Nanobody variants against a bacterial helix-turn-helix domain-containing protein

The target was a bacterial helix-turn-helix domain-containing protein, or possibly one domain of it.

Target sequence: MSDQKNNFDLQKQTLESKWGKEALSMGWSAIPTSLFFLQGALNMTPTTFNVLLHLIIHWWKPYDWPHPSQESIAVRMGVSSRTVQRSLQELENYGLLTKIRTSKDNPKYKGRNIYDMSLLVKSLNILTPDLNAKLNEK

Starting nanobody (VHH), numbered sequentially along the chain: QLQLVESGGGLVQAGGSMRLSCAASGFYRYTPMGWHRQAPGKQRELVAKINIAKTEYDDSVKGRFTISRDNTKNTVYLQMNSLKVEDTAVYYCAANRTPTTDEPDYWGQGTQVTVSS

A model of the two together, with the target as the first chain:
């Protein structure tokens, strides 16, 4: 509908007023605020939370899960690939994502892991109402 | 201090039901938790585990056992239905506070469950 297109254009103008056009030129990601409360609710390390954010910037469409290489995340973070690997394993052990291995012969994925984010989404939808209830109890 | 305290074990007839409770103190609210068991002469084995959105069960208990969590009380439960003699074991509550691995790093003292025929 025209209202949805107008709201998208207004949102983009607001973001450009807030950040400037050049800062947005590489793209941007919307992040639910409750994601930041997840870090504290689980006592997640800053490194592991940072890796989670790096997955999210590769996740554009529902059910089209991110599949960045671990090396690309490590380069952006300025850490070793092993550090990224450990954090990805911690995220899986928290039950926030599922790693799906692919063949190096697969032309789309080329051996990179696919990170199914459905458990993260489910966890945030469980966490958020509970957090809202506790904040309103003060 | 971090503490896990089990309760609810005892003697039950085969086919019966029992509910175990684990009161957790000092743990972060959504810490991954679970139940393990150790039968006489056997290694401790996973029974069920729970985190925010995911539960997992050993195949031998699927459909009979249910893990649940009451976050307002920081308590994890194991509802055990259709109990069999082979379910006889010491049941341990466990937590994985810093899950660098999928192995628990905190354990309760255990509660005995005995299923008689």
């Amino acid at each position: 509908m025209s209202d949805q297109k107008n709201n998208f254009d207004l949102q983009k103008q607001t973001l450009e007023s807030k950040w400037g056009k050049e800062a947005l030129s590489m793209g941007w990601s919307a992040i639910p605020t409750s994601l930041f409360f997840l870090q504290g609710a689980l006592n997640m390390t800053p490194t592991t939370f940072n890796v989670l954010l790096h997955l999210i910037i590769h996740w554009w469409k529902p059910y089209d899960w991110p599949h960045p290489s671990q090396e690309s995340i490590a380069v952006r973070m300025g850490v070793s690939s092993r550090t990224v690997q450990r954090s990805l394993q911690e995220l899986e052990n928290y039950g926030l994502l599922t790693k799906i291995r692919t063949s190096k012969d697969n032309p789309k994925y080329k051996g990179r892991n696919i990170y199914d984010m459905s458990l993260l989404v489910k966890s945030l939808n469980i966490l958020t109402p509970d957090l809202n209830a506790k904040l309103n109890e003060k | 201090q971090l503490q896990l305290v089990e309760s609810g074990g005892g003697l039950v007839q085969a086919g019966g039901s029992m509910r175990l409770s684990c009161a957790a103190s000092g743990f972060y609210r959504y810490t991954p938790m679970g139940w393990h068991r150790q039968a006489p002469g056997k290694q401790r084995e996973l029974v069920a585990k729970i985190n925010i959105a995911k539960t997992e069960y050993d195949d031998s208990v699927k459909g009979r056992f249910t893990i649940s969590r009451d976050n307002t009380k920081n308590t994890v439960y194991l509802q055990m239905n259709s109990l069999k003699v082979e379910d006889t074991a010491v049941y341990y509550c466990a937590a994985n506070r810093t899950p660098t691995t999928d192995e628990p790093d905190y354990w309760g003292q255990g509660t005995q469950v005995t299923v008689s025929s």

No experiments stand behind the structures or binding outcomes described here; all are computed predictions.

The first variant, Asn51→Leu/Pro99→Ala in the binder, was expected to bind more strongly and became the working design. In CDR2, Asn51 had lain against target Tyr94 and Gly95 and hydrogen-bonded to the Tyr94 backbone, whereas leucine kept only the packing with Tyr94. In CDR3, Ala99 preserved proline's backbone hydrogen bond to target Asn93 and extended its packing from Tyr94 to Glu90 and Asn93. A more flexible loop may have settled closer to the target, but neither replacement was tried alone, so neither could be given the credit.

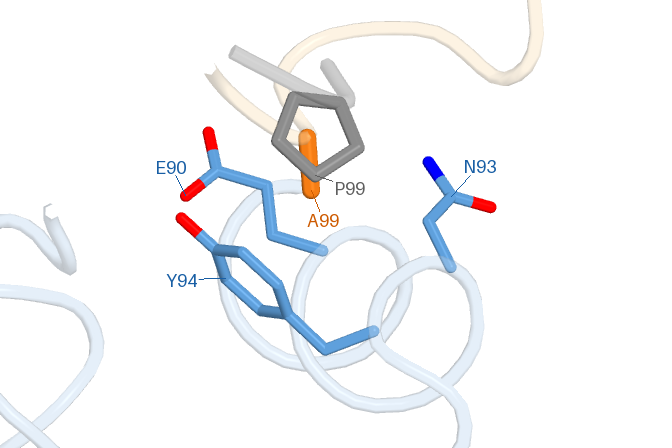
Pro99→Ala beside target Glu90, Asn93 and Tyr94, with the old side chain in gray, the new one in orange and target residues in blue. Only one of the repeated predictions is pictured each time, with dashes for its possible hydrogen bonds; the discussion ignores those that don't recur across predictions.

Tyr28→His, in CDR1, was computed to be favorable and was carried forward. In the working design the tyrosine had rested on target Ala41. Histidine kept that contact, also touched Asn43 and hydrogen-bonded to the backbone of Gly40, although binder Ala99 no longer reached target Glu90. A compact polar ring probably suited this helix end, where backbone groups tend to be available for hydrogen bonding.

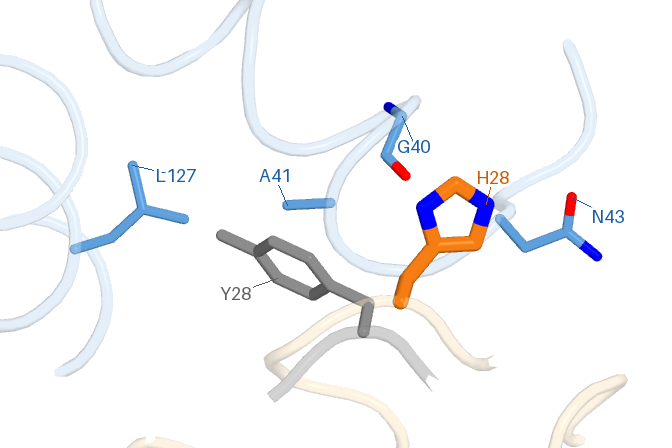
Tyr28→His with target Gly40, Ala41, Asn43 and Leu127.

The nearby replacement Tyr30→Phe was expected to help, and it joined the working design. Removing the hydroxyl cost a hydrogen bond to target Asp130, but the ring still lay against Ala41, Leu127 and Asp130. A hydrogen bond formed between the backbones of binder Phe30 and target Ala41, and binder Arg97 gained a backbone hydrogen bond to target Tyr94. The partly nonpolar site may have seated a plain ring better, outweighing the lost bond.

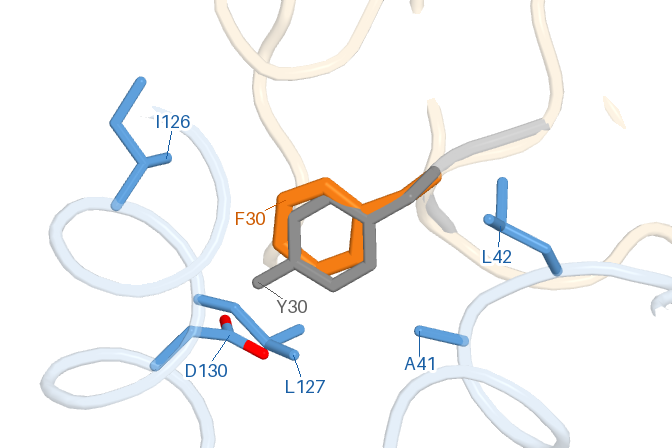
Tyr30→Phe among target Ala41, Leu42, Ile126, Leu127 and Asp130.

With Ala99→Val in CDR3, the nanobody was expected to be a much weaker binder, so alanine stayed. Valine retained the packing on target Asn93 and Tyr94 and the backbone hydrogen bond to Asn93, and it added contact with Glu90. The losses appeared in CDR1: Phe30 gave up both its backbone bond and its packing with target Ala41, and His28 left target Leu42 while gaining a bond to the Gly40 backbone. The branched side chain may have shifted the whole binder on the target.

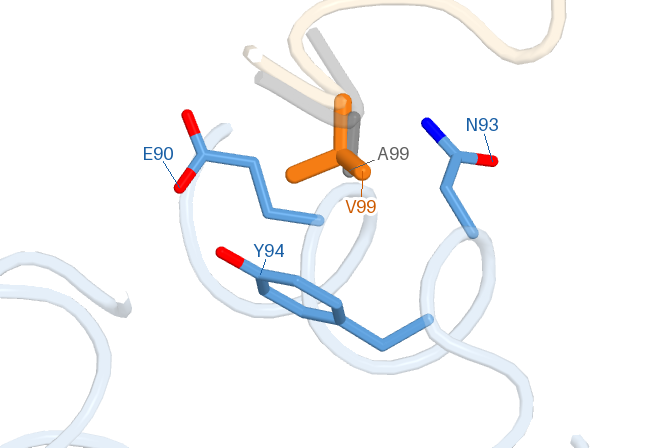
Ala99→Val next to target Glu90, Asn93 and Tyr94.

Pro32→Val, in CDR1, was computed to be strongly unfavorable and was not kept. Proline had sat against target Tyr94, but the variant could not be placed reliably on the target, leaving valine's contacts unknown. Proline rings pack well on aromatic faces and restrict the backbone, and either property may have mattered here.

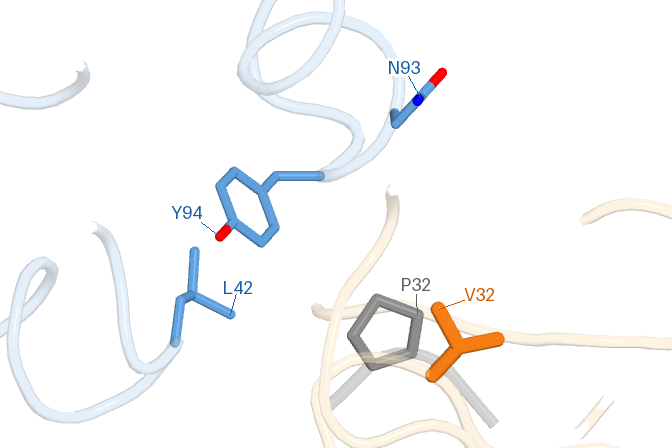
Pro32→Val with target Leu42, Asn93 and Tyr94.

In CDR2, Ala53→Asp was expected to hurt badly, and the working design was unchanged. Alanine had fitted against Lys122 and Ser123 on a target helix, while aspartate yielded no dependable model of the complex. Although the lysine might seem to invite a salt bridge, there was probably too little room for a larger group that is costly to strip of water.

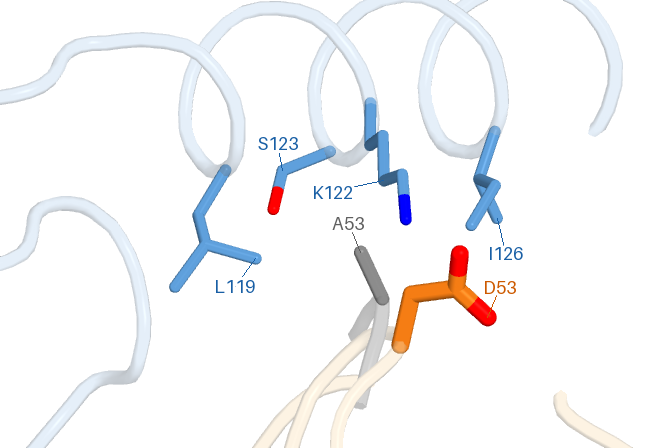
Ala53→Asp beside target Leu119, Lys122, Ser123 and Ile126.

The His28→Ser variant was expected to be a weaker binder and was set aside. By this stage histidine lay along target Gly40, Ala41, Leu42 and Asn43, and serine offered only a hydrogen bond to the Ala41 backbone. The backbone bonds from binder Phe30 to target Ala41 and from binder Arg97 to target Tyr94 also disappeared. Serine apparently supplied polarity without enough surface to cover this stretch.

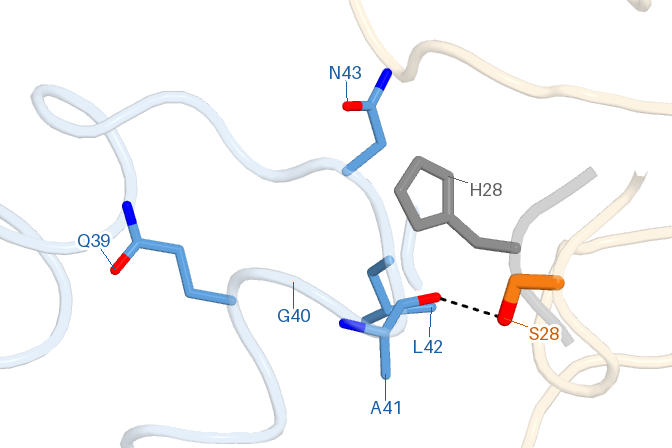
His28→Ser along target residues Gln39 to Asn43.

Arg97→Lys, in CDR3, was computed to be unfavorable, so arginine remained. It had leaned on target Asn43 and made a backbone hydrogen bond to Tyr94, whereas lysine only grazed Leu42 and Asn43. Binder His28 also lost target Leu42 and Asn43, and binder Phe30 lost its backbone bond with target Ala41. Since the positive charge was preserved, arginine's reach or flat guanidinium group seemed to be what counted.

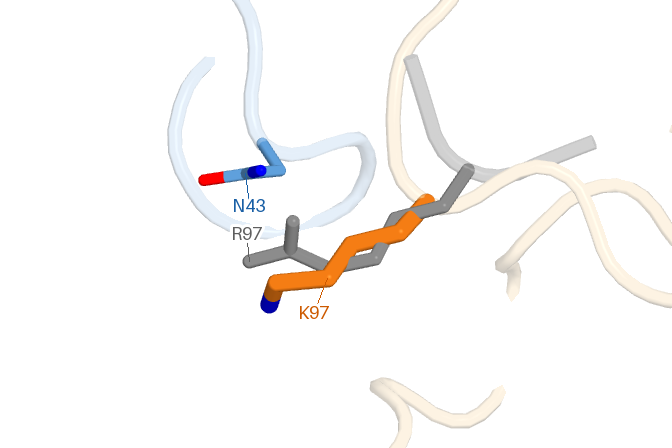
Arg97→Lys near target Asn43.

Together, His28→Ser/Pro32→Thr were expected to give a far weaker binder, and neither was adopted. Histidine had covered target Gly40 to Asn43 and proline had met target Tyr94, but no trustworthy bound arrangement emerged for the variant. Serine alone had been less damaging, which suggested that the loss of proline added to the harm, in line with the valine result at position 32.

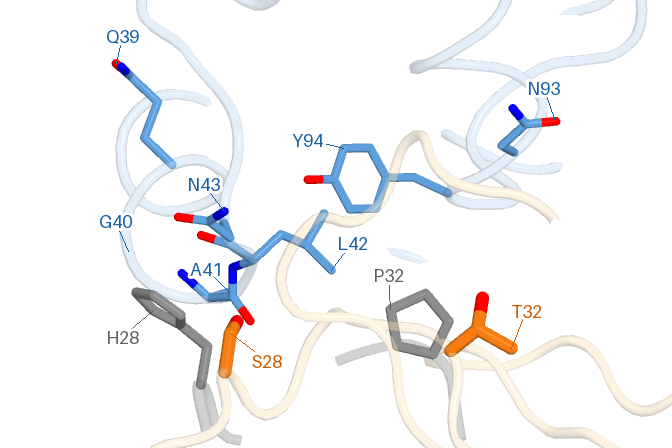
His28→Ser/Pro32→Thr laid onto the working design's pose, with target Gln39 to Asn43, Asn93 and Tyr94.

Arg97→Thr was expected to hurt and was dropped. In place of arginine's packing on target Asn43 and backbone bond to Tyr94, threonine made only glancing contact with Leu42, Asn43 and Tyr94. Binder Phe30 picked up target Ile126, but binder His28 came away from target Gly40, Leu42 and Asn43. The short side chain probably could not brace the binder against this target loop.

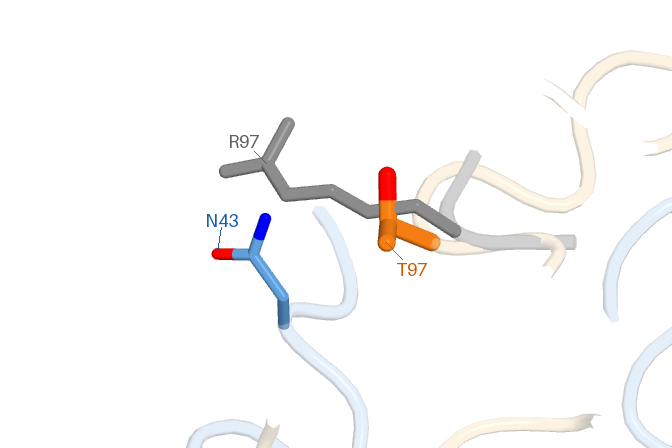
Arg97→Thr near target Asn43.

The CDR3 replacement Asp102→Tyr was computed to be highly unfavorable, and aspartate was retained. Both side chains merely brushed target Asn93, so the local contacts did not explain the result. Farther off, binder His28 lost target Leu42 and Asn43, and binder Phe30 lost its backbone bond with target Ala41. An indirect effect of loop shape or overall charge was possible.

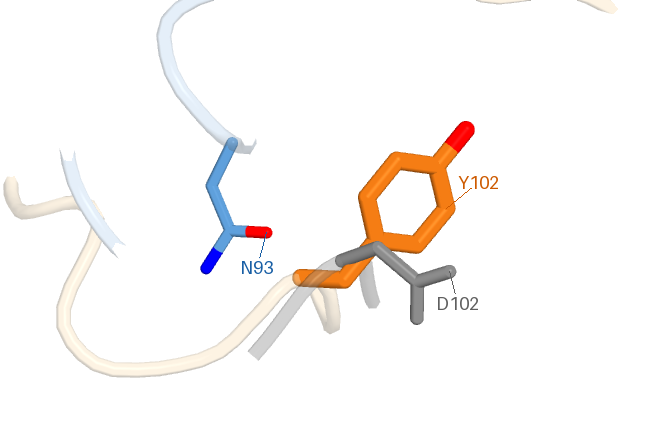
Asp102→Tyr beside target Asn93.

A variant carrying His28→Thr/Phe30→Tyr was expected to be a weaker binder and was not taken further. Threonine touched target Ala41 and bonded to its backbone, but lacked histidine's contacts with Gly40, Leu42 and Asn43. Tyrosine kept the ring packing and regained the hydrogen bond to target Asp130, while the backbone bond with Ala41 was lost. In CDR3, Arg97 and Thr98 lost their backbone bonds to target Tyr94, and Ala99 no longer packed against target Asn93. The outcome agreed with earlier variants at both positions, though the share of each replacement was unknown.

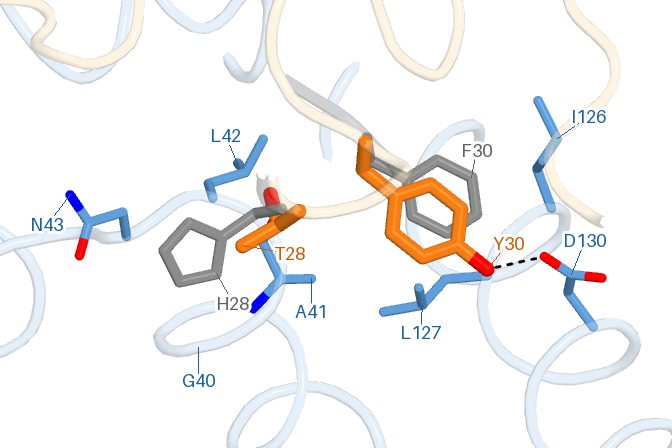
His28→Thr/Phe30→Tyr with target Gly40 to Asn43, Ile126, Leu127 and Asp130.

Ile52→Glu, in CDR2, was expected to hurt severely, so isoleucine was kept. It had nestled against target Leu42, Ser123 and Ile126, and with glutamate the binder's position became too uncertain to assign contacts. The likely cause was the cost of burying a carboxylate on a mostly hydrophobic patch.

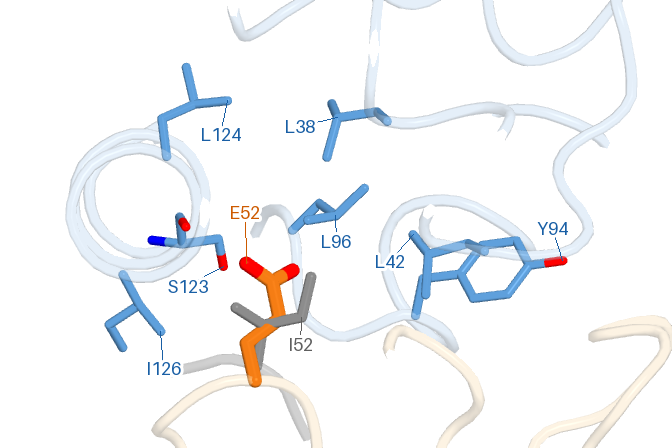
Ile52→Glu laid onto the working design's pose, with target Leu38, Leu42, Tyr94, Leu96, Ser123, Leu124 and Ile126.

Arg97→Trp was computed to be very unfavorable and left the working design as it was. Tryptophan found no consistent contact with the target, forfeiting arginine's interactions with Asn43 and Tyr94. As with threonine, binder Phe30 gained target Ile126 while binder His28 lost target Gly40, Leu42 and Asn43. Bulk alone seemed no substitute for arginine, perhaps because the rigid ring could not follow the path of a long, flexible chain.

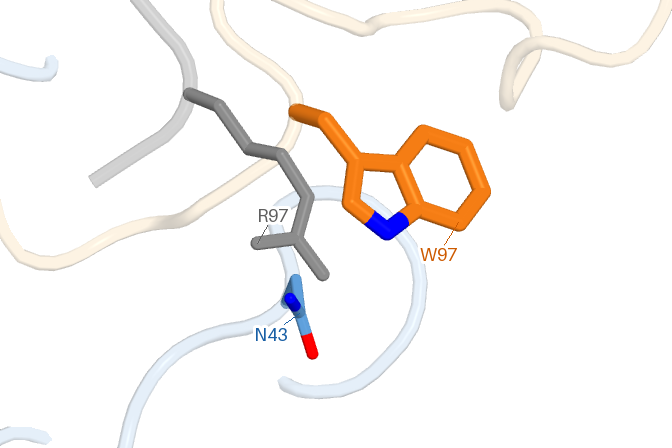
Arg97→Trp near target Asn43.

With Arg29→Lys/Arg97→Thr, the nanobody was expected to be a much weaker binder, and both arginines stayed. In CDR1, Lys29 kept the salt bridge to target Asp130 and remained near the like charge of Lys134, but its packing moved from Lys134 to Asp130. Binder Thr97 only skimmed target Leu42 and Tyr94. Binder His28 lost target Gly40 and Leu42, and binder Phe30 exchanged its backbone bond with target Ala41 for contact with Ile126. The penalty exceeded that of Arg97→Thr alone, suggesting that Arg29 offered more than its charge, at least in this background.

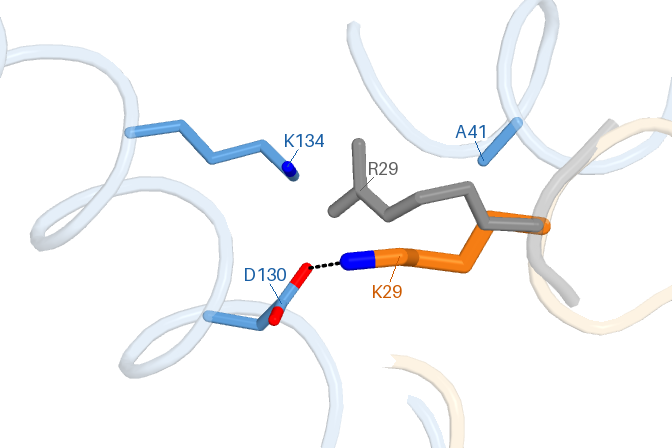
Arg29→Lys with target Ala41, Asp130 and Lys134.

The best design overall carried Tyr28→His/Tyr30→Phe/Asn51→Leu/Pro99→Ala. It was expected to be a far stronger binder than the starting nanobody, and its interface was modelled with moderate confidence.

Final sequence: QLQLVESGGGLVQAGGSMRLSCAASGFHRFTPMGWHRQAPGKQRELVAKILIAKTEYDDSVKGRFTISRDNTKNTVYLQMNSLKVEDTAVYYCAANRTATTDEPDYWGQGTQVTVSS

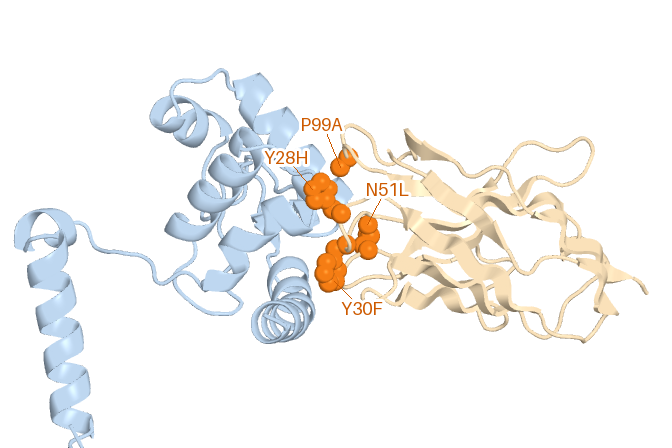
The whole final complex, with the target in pale blue, the binder in pale orange and side chains that differ from the start as orange spheres.

The predictions favored a binder that held three parts of the target at once: Gly40 to Asn43, Asn93 and Tyr94, and the helical face from Leu119 to Lys134. In CDR1 they preferred histidine's compact polar ring at 28, an aromatic ring without a hydroxyl at 30, proline at 32 against target Tyr94 and, on less direct evidence, arginine at 29 opposite target Asp130. In CDR2 they favored hydrophobic Ile52 and small Ala53, while Lys54 touched target Leu119 but was never varied. In CDR3 they favored arginine at 97 and alanine over valine at 99, with the backbones of Arg97, Thr98, Ala99 and Thr101 bonding to target Asn93 or Tyr94. The separate value of binder Leu51 remained unknown.

The predictions disfavored acidic side chains at binder positions 52 and 53, β-branched ones at 32 and 99, small hydroxyl-bearing ones at 28, tyrosine at 102 and every replacement tried at 97. Several unfavorable CDR3 variants also loosened CDR1 from target Gly40 to Asn43, so the preferred side chains were those that fitted their own site while preserving the contacts of the other loops.